The target is the CID domain of CID domain-containing protein 1 from Caenorhabditis elegans: MADFTEQTLRQKLTNLSNHPSSIQTTSAWLLQNHSNRELIIRVWLKTVKKETHGSKIVNLLYVANDVSQNARKTCPQFKDEFFPAIESSFRHAIELKNAKEVEHAIGKLINVWKDRQIFTPSQCKRLHEVHQQVK

The starting binder is a nanobody, numbered sequentially along its chain: QLQLVESGGGLVQAGGSLRLSCTASGSTFYMGWFRQGPGKEREFVASIHVDLGVTYYADSVKGRFTISRDNAKNTLYLQMNSLKSEDTAVYYCAAKVPGEISPDFQHWGKGTRVTVSS

In silico complex, binder last:
């Protein structure tokens, strides 16, 4: 039973790399539960900040991308409210050792968000400036 | 209405190769391949995130199949190498379009048949 709880949310975010389609399925579940977006964003950021493996951080970033890009019809606030957490996650990620995979994913995401106009030019500039602080 | 048109199916000997193609008539967010063998339920084969290029594979095809996409042609490919008789199936192209919130793929092609003879 896929009832929405904070415990279920933590489990889904922690286990993202266990299934080939886990990012798609998790993202869809989050979007279906957009009324809980404040809790979703808070737990997502906590999960990113606890994580030390680059590949798992990349999976979490890809979940945020899927939610942000696909929320525009159902709950555009989800995207806008996610942005501060995304920026915070980028600042955390650039301090990780041996995080080349995460650095690459961040650069790709900023370009996608700029090209798709998911975030404003000002917001994309802020994310780009954080990304450039990586040595 | 998104249209997905597969091609490239056929008869091939075990150990051989085929490349399947799928052309989409509009924007896609994810694309993938599923298959349905004789007497079996439809199963996931591979998928790709259109913007990010991230790929996913079923365990049964890892190392043998490669999913890829030509963005300019809006065309999805499945390169199938080292084919086995158990790969015999109708292969379906599937897609999710931007803005969809369903966990399931909602757009499907008609399928292309692959027969692997021993």
């Amino acid at each position: 039973m896929a009832d929405f709880t904070e415990q279920t949310l933590r489990q889904k975010l922690t286990n993202l790399s266990n299934h080939p389609s886990s990012i798609q399925t998790t993202s869809a579940w989050l979007l279906q539960n957009h009324s809980n977006r404040e809790l979703i964003i808070r737990v997502w950021l906590k999960t990113v900040k606890k994580e030390t493996h680059g590949s798992k951080i990349v999976n979490l970033l890809y979940v945020a991308n899927d939610v942000s890009q696909n929320a525009r019809k159902t709950c555009p606030q989800f995207k806008d409210e996610f942005f501060p957490a995304i920026e915070s996650s980028f600042r955390h990620a650039i301090e990780l050792k041996n995080a080349k995979e995460v650095e690459h994913a961040i650069g790709k995401l900023i370009n996608v968000w700029k090209d798709r106009q998911i975030f404003t030019p000002s917001q994309c500039k802020r994310l780009h400036e954080v990304h450039q602080q990586v040595k | 209405q998104l249209q997905l048109v597969e091609s490239g199916g056929g008869l091939v000997q075990a150990g051989g190769s085929l490349r399947l193609s799928c052309t989409a008539s509009g924007s896609t967010f994810y694309m993938g391949w599923f298959r349905q063998g004789p007497g079996k339920e439809r199963e996931f084969v591979a998928s790709i995130h259109v913007d990010l290029g991230v790929t996913y594979y079923a365990d049964s095809v890892k190392g043998r199949f490669t999913i890829s996409r030509d963005n300019a042609k809006n065309t999805l490919y499945l390169q199938m190498n080292s084919l086995k008789s158990e790969d015999t199936a109708v292969y379906y192209c599937a897609a999710k379009v931007p803005g969809e919130i369903s966990p399931d793929f909602q757009h499907w092609g008609k399928g292309t048949r692959v027969t692997v003879s021993s």

All structures and effects on binding described here are computed predictions, not measurements.

The first round makes F105Y, where the binder's Phe105 only grazes the target's Gln24. Does the variant gain or lose predicted affinity compared with the starting design?

It gains predicted affinity and becomes the running best. Tyr105 also only grazes Gln24 in this model. A hydroxyl could suit the neighboring amide, but the contacts do not show why it helps.

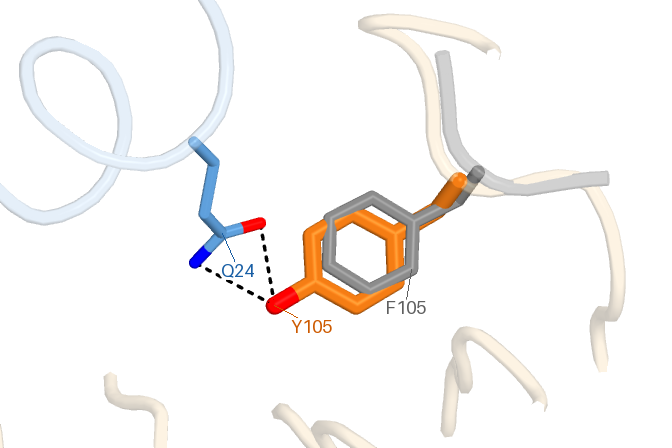
F105Y beside target Gln24, with the old side chain in gray, the new one in orange and target residues in blue. The close-ups each come from a single predicted structure, whose polar contacts are dashed; some don't hold up in repeat predictions, and the text doesn't count them.

The binder's Ser47 lightly touches the target's Pro20 and Gln24. Does S47Q raise, lower or preserve predicted binding?

It lowers predicted binding, so Ser47 stays. Gln47 forms a hydrogen bond to Gln24, but that bond may not repay the cost of fitting a longer, more flexible side chain here.

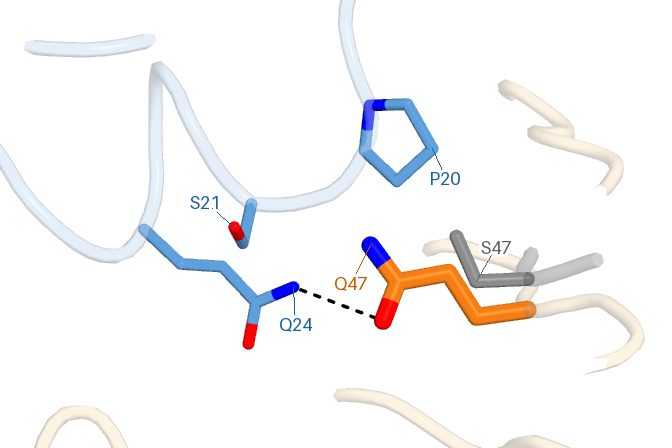
S47Q with target Pro20, Ser21 and Gln24.

The binder's Ser102 brushes the target's Ala28 and Gln32. If we swap in S102L, is the binder expected to hold on any differently?

Yes, its predicted hold is far weaker, and the mutation is dropped. Leu102 keeps only a faint contact with Ala28. So small a change in contacts hardly explains the loss, though the binder's loop may need a small or polar residue here.

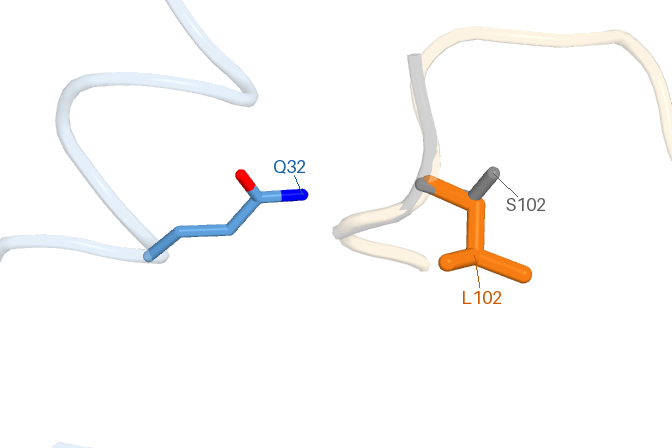
S102L with target Gln32.

The binder's Asp51 rests against the target's Val112 and Arg116 and forms a salt bridge with that arginine. What is the predicted binding verdict on D51V?

Strongly unfavorable: modelled binding is much weaker, and Asp51 stays. The variant cannot be placed reliably on the target. Valine offers neither a charge nor a side-chain hydrogen bond, so leaving Arg116 without a partner is a likely cause.

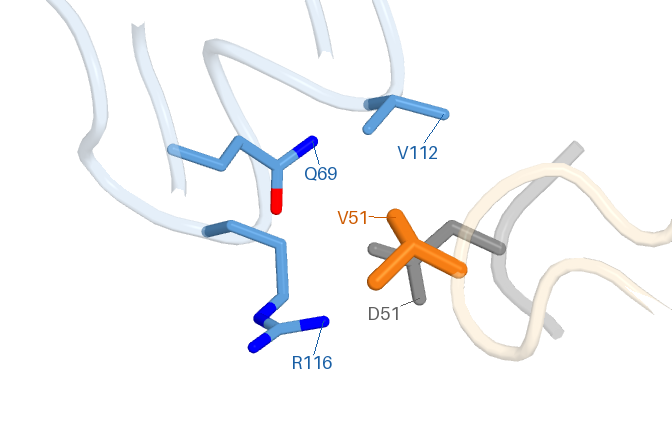
D51V with target Gln69, Val112 and Arg116.

H49Y replaces a binder histidine that hydrogen-bonds to the target's Asn65. Does this variant gain or lose predicted affinity compared with the running best?

Neither; predicted affinity is about the same, and the running best keeps His49. Tyr49 lies against the target's Tyr62 and hydrogen-bonds to its backbone, as well as to Asn65 and Asp66. The cost of burying polar groups or fitting a larger ring may cancel what these bonds add.

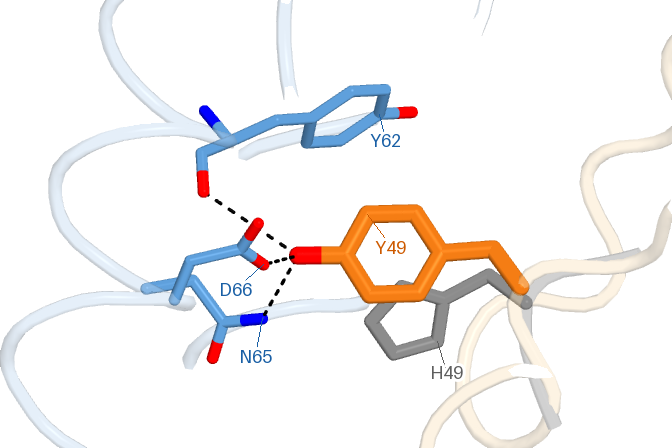
H49Y with target Tyr62, Asn65 and Asp66.

D51Y removes the binder aspartate that contacts the target's Val112 and pairs with the charge of Arg116. Does it raise, lower or preserve computed binding?

It roughly preserves computed binding, and the running best is unchanged. Tyr51 lies against Arg116 and hydrogen-bonds to it. Set beside the valine result, this suggests that a ring with a polar link to the arginine can stand in for the salt bridge.

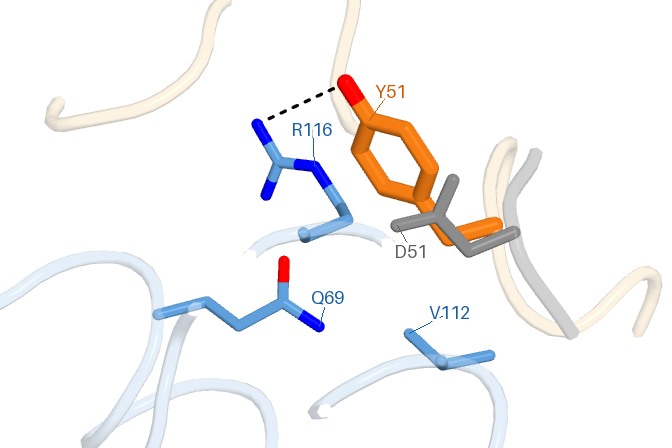
D51Y with target Gln69, Val112 and Arg116.

The binder's His49 hydrogen-bonds to the target's Asn65, while its Gly53 makes no lasting contact with the target. With H49N/G53D, is the binder predicted to hold on any differently?

Yes, it is predicted to hold on better, and both mutations enter the running best. Asn49 only skims the target's Asn65 and Asp66, and Asp53 finds no steady partner. The contacts do not explain the gain, and neither mutation can be credited alone.

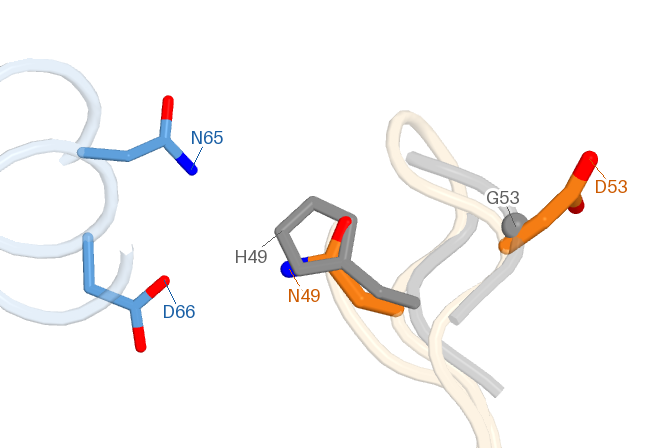
H49N/G53D with target Asn65 and Asp66.

In the running best, Asn49 skims the target's Asn65 and Asp66, and Tyr105 now hydrogen-bonds to the target's Gln24. What is the computed verdict on N49L/Y105M?

Unfavorable: predicted binding is far weaker, and the pair is discarded. No dependable bound arrangement emerges. Both mutations put nonpolar side chains beside polar target residues, a plausible mismatch, but their effects cannot be separated.

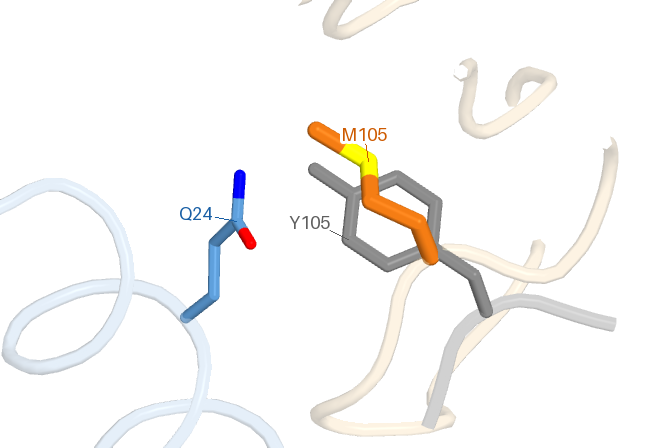
The Y105M mutation of N49L/Y105M, with target Gln24.

The binder's Gly99 hydrogen-bonds through its backbone to the target's Asn70. Does the G99Q variant gain or lose modelled affinity?

It loses a great deal of modelled affinity, so Gly99 remains. The variant's position on the target is uncertain. Glycine allows backbone shapes and close approaches that other residues resist, and the bond to Asn70 may depend on that freedom.

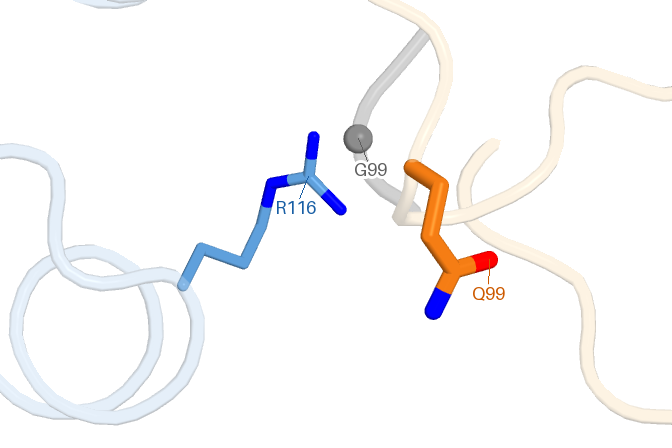
G99Q with target Arg116, the old binder laid onto the new pose.

The binder's Tyr30 packs against the target's Gln24 and Asp66 and hydrogen-bonds to the latter. Is Y30L expected to raise, lower or preserve binding?

It lowers expected binding sharply, and Tyr30 is kept. The prediction settles on no trustworthy complex. Leucine lacks both the flat ring and the hydroxyl, so it probably cannot reproduce tyrosine's packing or its bond to the carboxylate.

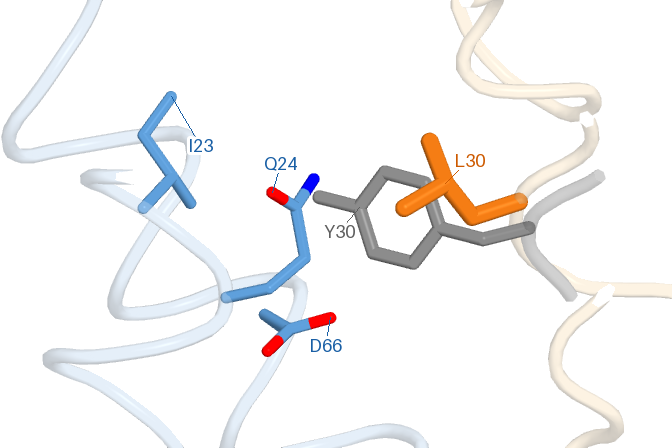
Y30L with target Ile23, Gln24 and Asp66.

The binder's Glu100 makes only glancing contact with the target's Asn70. If we swap in E100H, does the modelled hold change?

Yes, the modelled hold is far weaker, and Glu100 stays. The variant has no reliable docking position. The old contact is too slight to explain this, although glutamate might matter through its charge or its effect on loop shape.

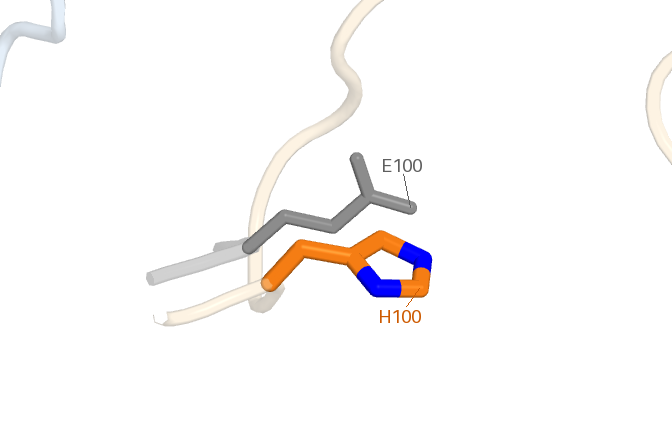
E100H, the old binder laid onto the new pose, with no target residue close enough to draw.

In the running best, Asp51 hydrogen-bonds to the target's Gln69, touches Val112 and forms a salt bridge with Arg116. What is the predicted verdict on D51F?

Probably unfavorable: predicted binding seems weaker, and the mutation is not adopted. Phe51 leans on Arg116 without either polar interaction. Elsewhere, the binder's Leu52 and Ile101 gain packing against the target's Val112 and Gln32, respectively. Tyrosine was tolerated in an earlier background, so its hydroxyl may be what phenylalanine is missing.

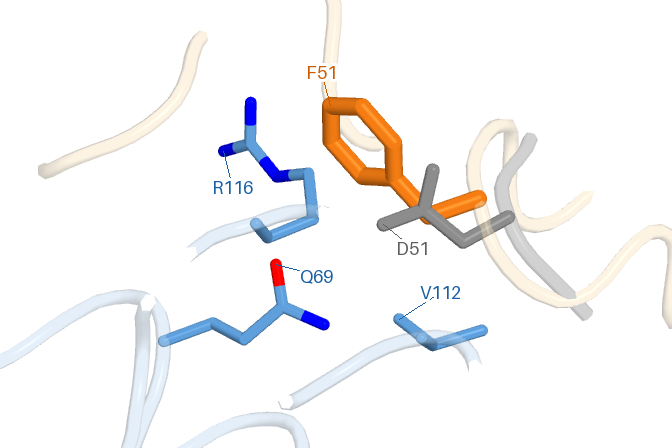
D51F with target Gln69, Val112 and Arg116.

D51Q puts a neutral amide in place of the same binder aspartate, which contacts the target's Gln69, Val112 and Arg116. Does the variant gain or lose computed affinity?

It loses computed affinity, and Asp51 is retained. Gln51 keeps the hydrogen bond to Gln69 and packs against Val112 and Arg116, but the salt bridge is gone. The binder's Phe44, Leu52 and Lys96 pick up contacts with the target's His19, Val112 and Gln24, respectively, while its Phe29 loses contact with Asn70. Taken together, the variants at position 51 suggest that touching Arg116 is insufficient without a polar bond to it.

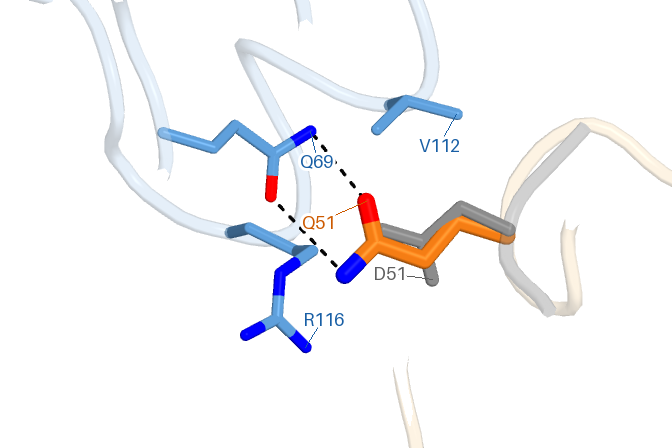
D51Q with target Gln69, Val112 and Arg116.

The binder's Tyr56 sits against Pro20 in a loop of the target. Does Y56W raise, lower or preserve predicted binding?

It raises predicted binding and joins the running best. Trp56 spreads across the target's Asn18, His19 and Pro20 and hydrogen-bonds to the backbone of Asn18. The larger indole probably suits this loop because it covers more surface while offering an NH group to the backbone.

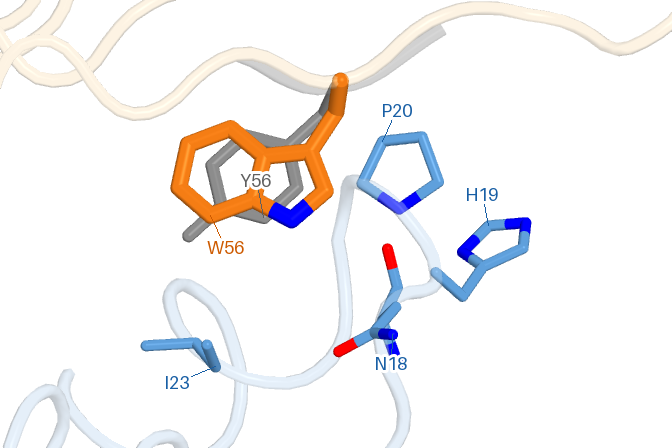
Y56W with target Asn18, His19, Pro20 and Ile23.

The binder's Ile101 nestles against the target's Leu31 and uses its backbone to hydrogen-bond to Gln32. With I101L, is the binder expected to hold on any differently?

Not really; the predicted hold is much as before, and Ile101 stays. Leu101 makes the same contacts. Either hydrophobic shape appears to suit Leu31, and the backbone bond survives the exchange.

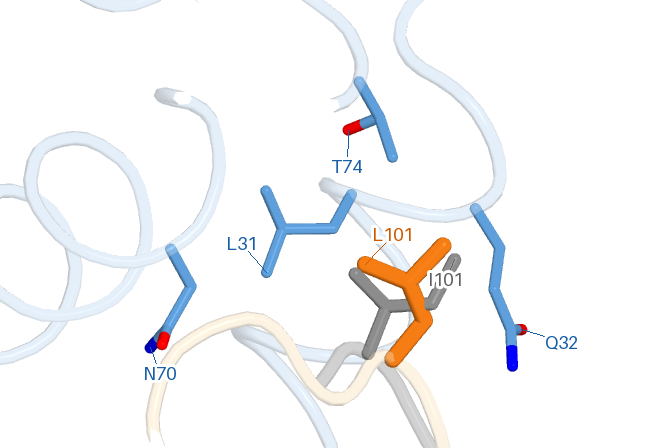
I101L with target Leu31, Gln32, Asn70 and Thr74.

The binder's Asn49 lightly touches the target's Asn65 and Asp66, while its Trp56 covers Asn18, His19 and Pro20 and bonds to the Asn18 backbone. What is the modelled verdict on N49Q/W56Y?

Unfavorable: modelled binding is weaker, and neither mutation is kept. Gln49 touches the target as faintly as asparagine does, and Tyr56 reaches only Pro20, although the binder's Leu52 gains packing against the target's Lys108. Undoing the tryptophan could account for the loss, which leaves the effect of N49Q unclear.

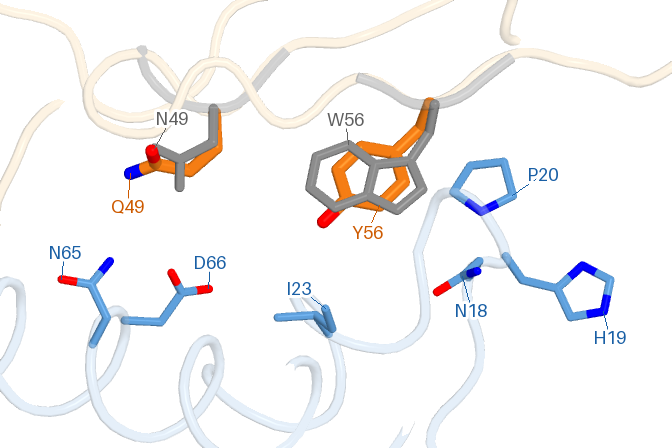
N49Q/W56Y with target Asn18, His19, Pro20, Ile23, Asn65 and Asp66.

W56Y/Y105F changes the binder's Trp56, on the target loop from Asn18 to Pro20, and its Tyr105, which packs against and hydrogen-bonds to the target's Gln24. Does this variant gain or lose predicted affinity?

It loses predicted affinity by a wide margin, and the running best stands. Tyr56 touches His19 and Pro20 but gives up Asn18, and Phe105 scarcely reaches Gln24. The binder's Tyr30 trades packing against Asp66 for Pro20, and its Leu52 gains packing against Lys108, while its Phe29 and Phe44 lose Asn70 and Pro20, respectively. Both mutations reverse earlier gains and remove hydrogen bonds, so both probably contribute.

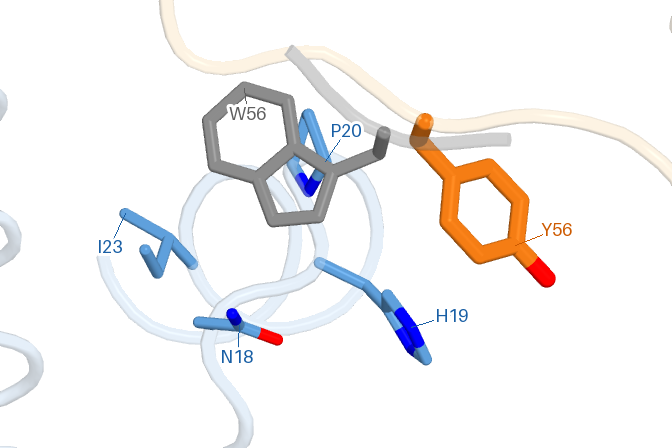
The W56Y mutation of W56Y/Y105F, with target Asn18, His19, Pro20 and Ile23.

The best design overall carries H49N/G53D/Y56W/F105Y. It has a confidently modelled interface and is predicted to bind far better than the starting design.

Its sequence is: QLQLVESGGGLVQAGGSLRLSCTASGSTFYMGWFRQGPGKEREFVASINVDLDVTWYADSVKGRFTISRDNAKNTLYLQMNSLKSEDTAVYYCAAKVPGEISPDYQHWGKGTRVTVSS

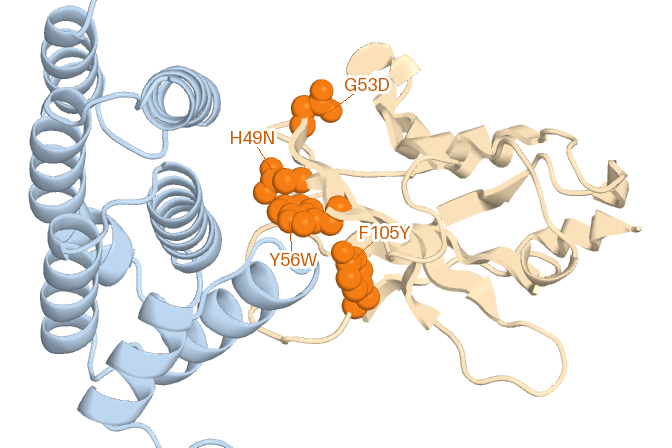
The whole final complex, with the target in pale blue, the binder in pale orange and the side chains of H49N/G53D/Y56W/F105Y as orange spheres.

Against this target, the predictions favor aromatic side chains that can also donate a hydrogen bond at three binder positions: Trp56 on the target loop from Asn18 to Pro20, Tyr105 at Gln24, and Tyr30 at Gln24 and Asp66. At binder position 51 they favor a polar partner for the target's Arg116. Aspartate provides one, and tyrosine does about as well in the one background tried. Asn49 and Asp53 are favored as a pair, for reasons the contacts leave open.

The rest of the modelled interface combines packing with further hydrogen bonds. Binder position 101 accepts isoleucine or leucine against the target's Leu31, and Gly99 offers its backbone to Asn70. The binder's Leu52 and Val54 meet the target's Tyr62, Phe29 lies across Asp66, Gln69 and Asn70, Phe44 meets Pro20, Pro103 meets Thr25 and Ala28, and Lys96 bonds to Gln24, although none of these six is tested by mutation.

The predictions argue against leaving Arg116 without a polar partner, replacing the binder's Tyr30 with leucine, or making positions 49 and 105 nonpolar together. They also favor keeping the binder's Ser47, Gly99, Glu100 and Ser102, where the one replacement tried at each weakens predicted binding even though the original residue has little direct contact with the target.